The site on this Massilia phage tail protein posed a problem of mixed chemistry. Its helices and loops offered polar and charged groups, which are costly to strip of water without a partner, interspersed with nonpolar side chains that call for a close fit. The binder was a 68-residue miniprotein that met this surface with two helices. All structures and binding effects were computed from a model rather than measured.

Target sequence: MDPILGQIMLWPVPWIPRGWALCDGRELQIQHNQALFSLLGVAYGGDGMRTFKLPDLRTRFPAGAQAVTGLGQLGGAAAADLAGVRGEGSVSIGVEHLPPHSHGATFTPGPGASVSVSVPADANGASAESAPGPNRVLGNVSAGSLAARVYSTDAPNTTLAPFHIEVPSGAGAVTVGDTGSGHALPLRVALSGSVGTLPPFTTLNFIIATDGIYPSRAD

Starting binder: SAVEREYADVQAWLAEARQILRGVQEDERKYAGSDDEAYKAMLRNARRNLQALIRNYQRRLAELERLM

Initially, the binder's first helix ran past target Q31, Q34, A35 and Y214, and the region around its loop met S216 and R217. Its second helix lay against target I30, Q34, F37, S38 and M49. Each trial modified the reference, meaning the best design so far. Substitutions always refer to the binder.

## Trial 1: Q58E

Q58, on the second helix, had no lasting contact with the target. Replacing it with glutamate was predicted to be harmless, and the reference was unchanged. E58 also stayed clear, which probably explains the tolerance. Elsewhere, a hydrogen bond to target Q34 passed from binder E16 to the backbone of A17.

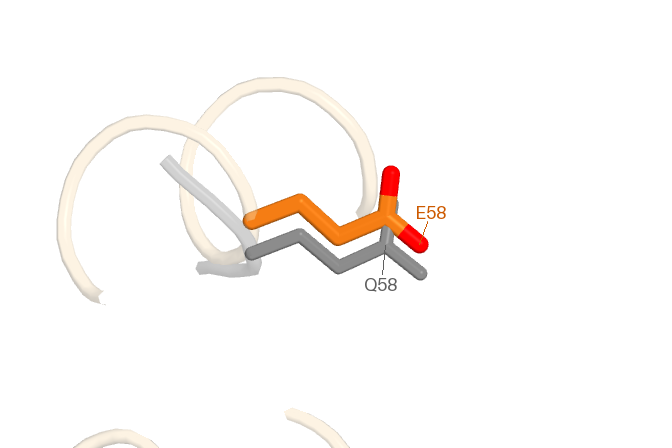
Q58E, with no target residue near enough to draw; close-ups show old side chains in gray, new ones in orange and target residues in blue. These views use one predicted model apiece and draw its polar contacts as dashes; the discussion ignores those that don't recur across predictions.

## Trial 2: Y31F and L53F

Y31, on the first helix, rested against target R217 and hydrogen-bonded to its backbone, while L53, on the second, touched target I30, Q34 and F37. With phenylalanine at both positions, computed binding went down. F31 still touched R217 but lacked the hydroxyl for the bond, and F53 exchanged target F37 for Q31. Either loss could have been responsible.

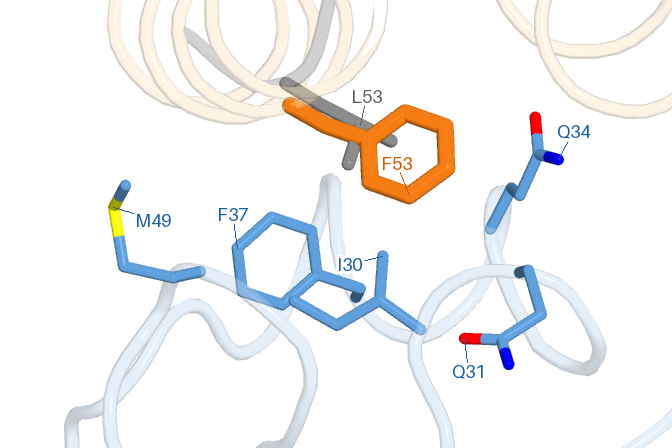
L53F among target I30, Q31, Q34, F37 and M49.

## Trial 3: D36Q and L53Y

D36, in the loop, formed a salt bridge with target R217, and L53 lay against target I30, Q34 and F37. Together these substitutions ranked far worse. Neutral Q36 could not keep the bridge, and Y53 hydrogen-bonded to Q34 but left F37. Binder Y31 also lost its bond to R217, so several losses may have accumulated.

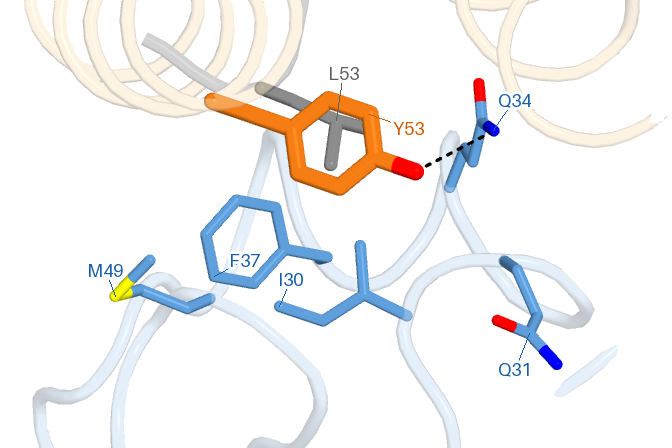
L53Y beside target I30, Q31, Q34, F37 and M49.

## Trial 4: A17H

A17, on the first helix, only grazed target Q34. Histidine here was predicted to diminish binding severely. No reliable binding arrangement emerged, perhaps because the ring needed more room than the space beside Q34 allowed.

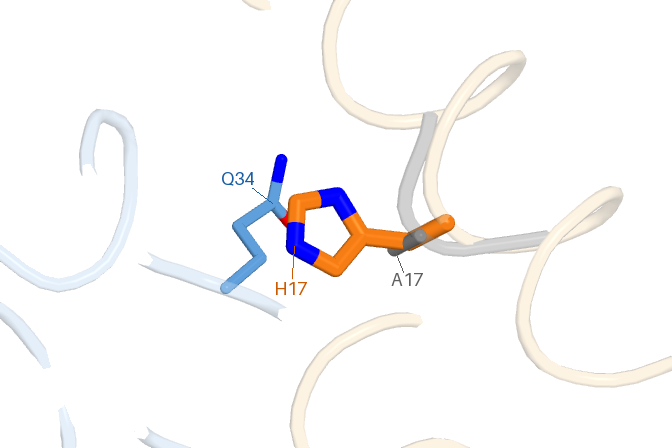
A17H near target Q34, with the variant superimposed on the earlier pose.

## Trial 5: A46Y and N56H

On the second helix, A46 sat against target S38 and N56 against target M49. Predicted affinity decreased sharply when both were replaced. The binder shifted, bringing Y46 onto target I30, Q34 and F37, leaving H56 without a steady partner and separating binder V24 from target Y214. Tyrosine may have been too large, although its effect was not isolated.

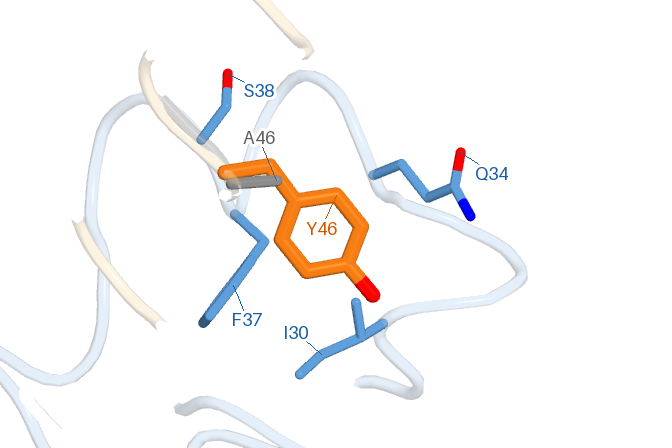
A46Y with target I30, Q34, F37 and S38, the old binder overlaid on the new pose.

## Trial 6: A17I and L53W

Both substitutions added bulk near target Q34, which A17 brushed and L53 contacted along with I30 and F37. The pair was predicted to be very harmful. The model could not place the binder with confidence; crowding at either position was a plausible cause.

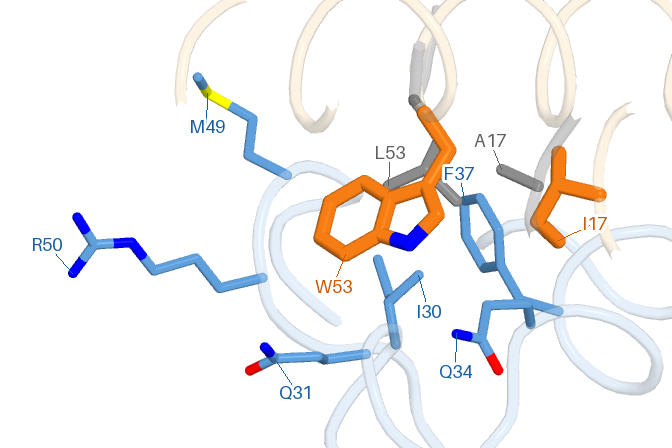
L53W and A17I around target I30, Q31, Q34, F37, M49 and R50.

## Trial 7: E16Y and Y57F

E16 and Y57 hydrogen-bonded to target Q34 from different helices. After their replacement, computed binding went down steeply, and no dependable pose remained. The E16 bond had been dispensable in trial 1, so the added ring at 16 or the missing hydroxyl at 57 seemed likelier explanations.

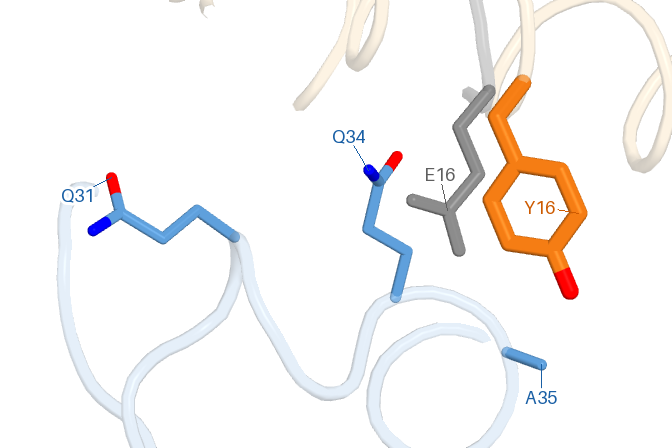
E16Y next to target Q31, Q34 and A35.

## Trial 8: Y39F

Y39, on the second helix, leaned on target S216 and R217. Removing its hydroxyl left predicted affinity essentially unchanged, and the substitution was not retained. F39 touched only S216, suggesting that the hydroxyl and the R217 contact contributed little.

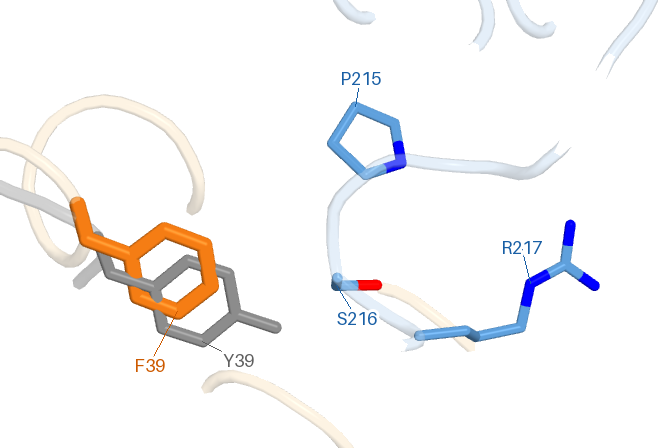
Y39F facing target P215, S216 and R217.

## Trial 9: D36E and N56D

D36 paired with the charge of target R217, and N56 touched target M49. The doubly substituted design ranked worse. E36 preserved the salt bridge and D56 still met M49, so their contacts gave no clear explanation. An acid beside nonpolar methionine, or the accompanying loss of binder Y31's bond to R217, may have been costly.

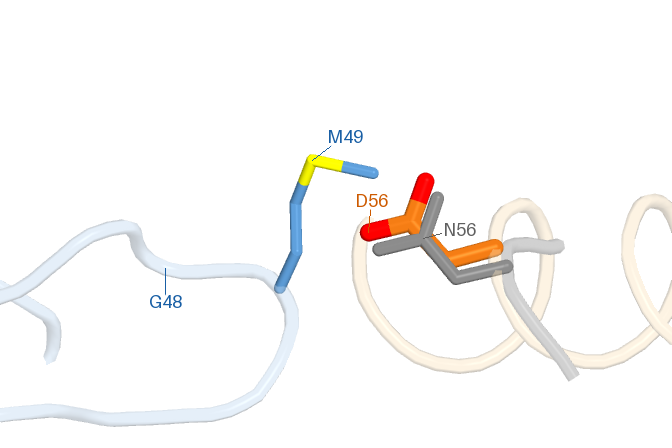
N56D near target G48 and M49.

## Trial 10: A46Q and L53I

A46 contacted target S38, and L53 the patch formed by target I30, Q34 and F37. These substitutions were predicted to diminish binding greatly. Q46 additionally reached target L39 and I53 kept leucine's partners, while binder Y39 left target S216. The contacts hardly explained so large a drop, though extra length at 46 or branching near the backbone at 53 could have strained the fit.

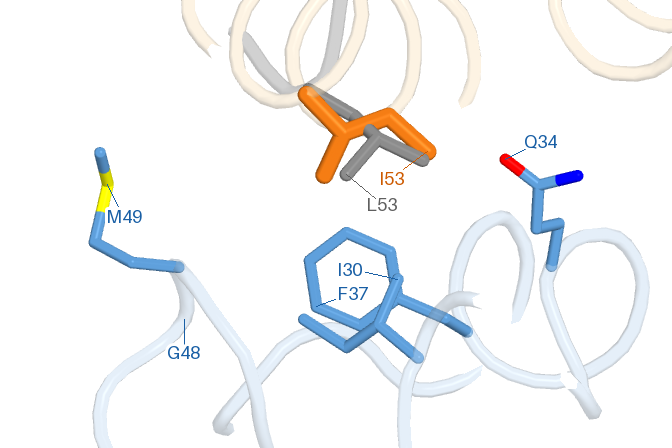
L53I with target I30, Q34, F37, G48 and M49.

## Trial 11: L53E

Here L53, the neighbour of target I30, Q34 and F37, was changed alone. Glutamate was predicted to be harmful. It gained a hydrogen bond to Q34 but lost F37, suggesting that a polar bond could not repay the placement of charge on a largely nonpolar patch.

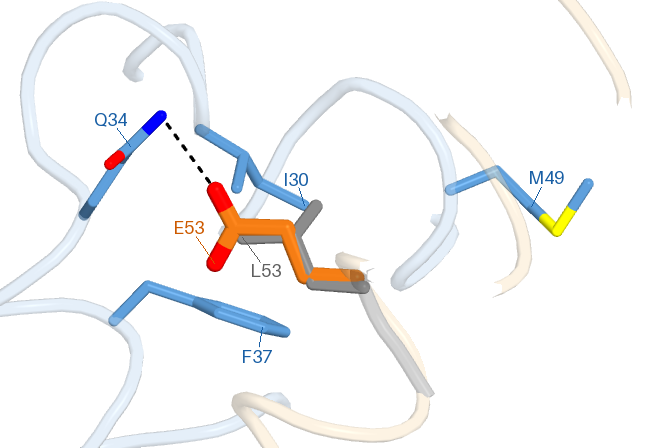
L53E against target I30, Q34, F37 and M49.

## Trial 12: N56F

N56 touched only target M49. With phenylalanine in its place, predicted affinity increased, and this design became the reference. F56 covered both M49 and R50 of the target, plausibly because an aromatic ring suits methionine and the long arginine side chain. The gain came even though binder R60 now lay near the like charge of R50.

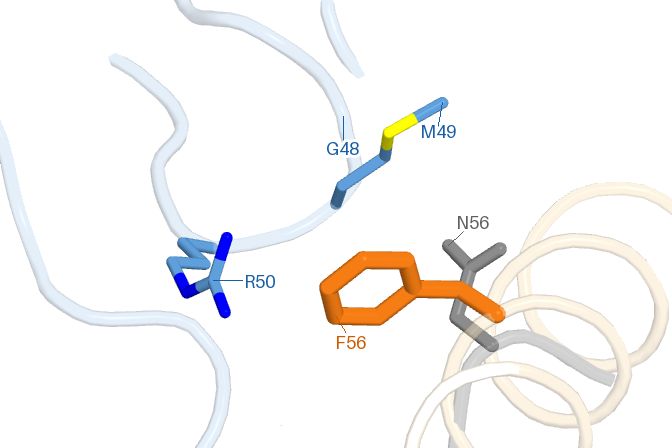
N56F alongside target G48, M49 and R50.

## Trial 13: A38G and Y39L

Early in the second helix, A38 had no persistent target contact, whereas Y39 met target S216 and R217. The pair was predicted to boost binding and joined F56 in the reference. G38 remained out of contact and L39 touched only S216. Binder D27 now hydrogen-bonded to S216 and took over the R217 salt bridge from D36, while binder K30 lost a bridge to target D219. The smaller residues may have allowed this rearrangement, but neither was tested alone.

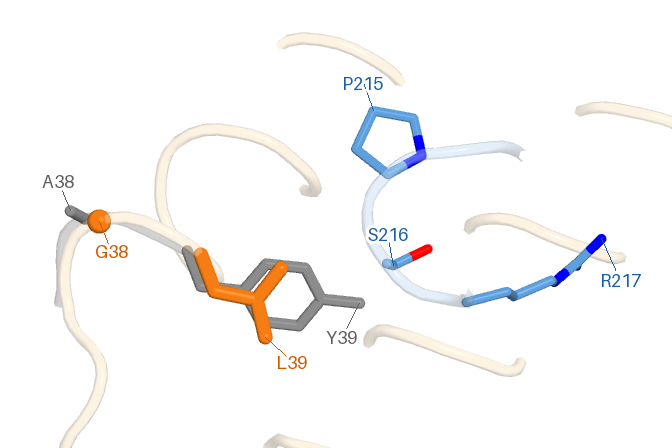
Y39L and A38G near target P215, S216 and R217.

## Trial 14: D36N and F56N

By this point D36 had no steady partner, while F56 rested on target M49 and R50. Asparagine at both positions ranked about the same, so the reference stood. N36 stayed unengaged, and N56 touched M49 and hydrogen-bonded to its backbone. That bond may have offset the missing ring, which evidently was not essential in this setting.

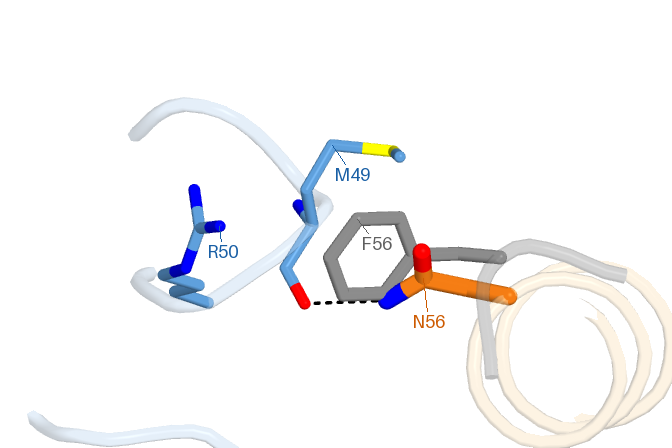
F56N beside target M49 and R50.

## Trial 15: W13T

W13, on the first helix, lay against target Q31 and made a backbone hydrogen bond to target Q34. Threonine caused a large decrease in predicted affinity and yielded no credible pose. A small, branched side chain probably could not replace the broad face of the indole.

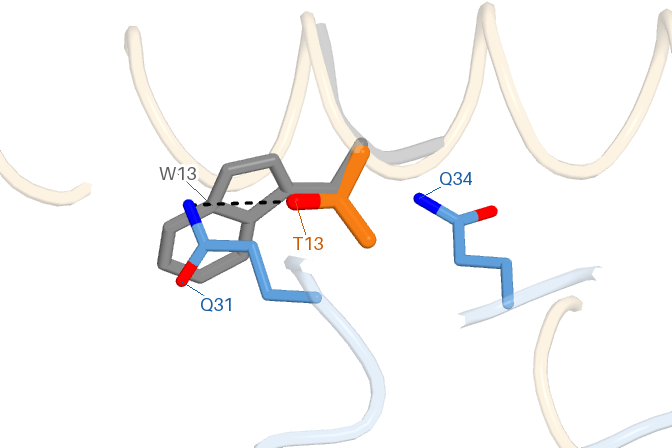
W13T with target Q31 and Q34.

## Trial 16: E6D and A46P

E6, on the first helix, skimmed target R50, and A46 sat on target S38. Computed binding went down markedly with both replaced. D6 had no stable contact and P46 still touched S38, but binder D27 lost its bridge to target R217, and binder Y31 and L39 lost contacts with target S216. Proline may have distorted the helix, though E6D could have contributed.

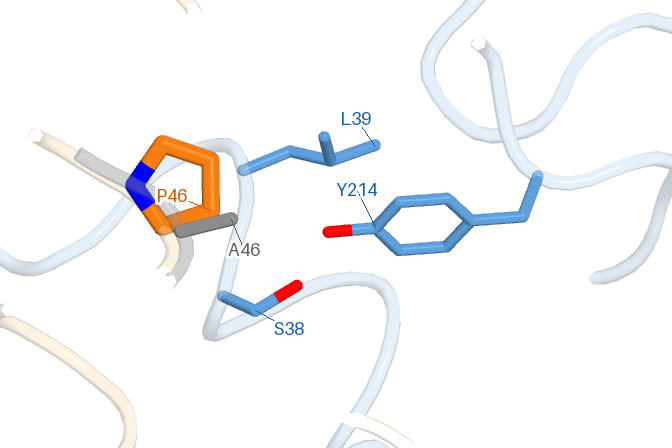
A46P near target S38, L39 and Y214.

## What the predictions favored

The best design came from trial 13 and carried A38G, Y39L and N56F. It ranked far better than the start, with a confidently modelled interface.

Final binder: SAVEREYADVQAWLAEARQILRGVQEDERKYAGSDDEGLKAMLRNARRNLQALIRFYQRRLAELERLM

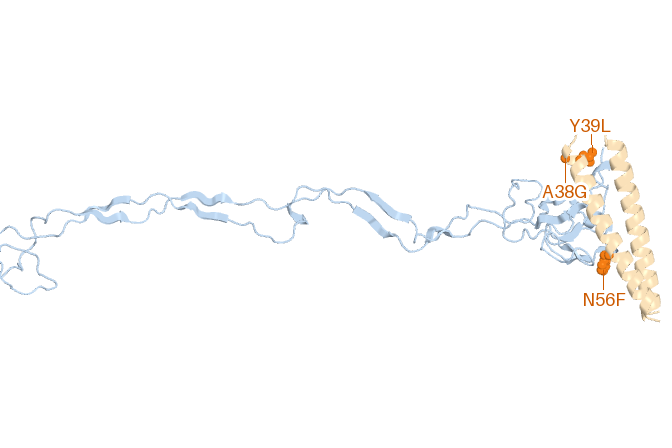
The final complex, with the target in pale blue, the binder in pale orange and side chains that differ from the start as orange spheres.

The predictions favored a close fit around target Q31 and Q34, with a broad aromatic at binder position 13 and a small residue at 17. Binder I20 and V24 supplied nonpolar contacts to target A35 and Y214, and Y57 a hydrogen bond to Q34, although none was tested alone. Leucine at 53 suited target I30 and F37, and alanine at 46 suited S38; every design replacing either ranked worse, mostly alongside another substitution.

At the edges, the predictions favored phenylalanine at 56 against target M49 and R50, though asparagine could also serve. They also favored the G38 and L39 pair, with binder D27 supplying an acid for target R217 and Y31 a hydrogen bond to the S216 backbone. The changes to avoid were shrinking 13, enlarging 17 and charging 53, and, less certainly, placing rings at 53 or bulk or proline at 46.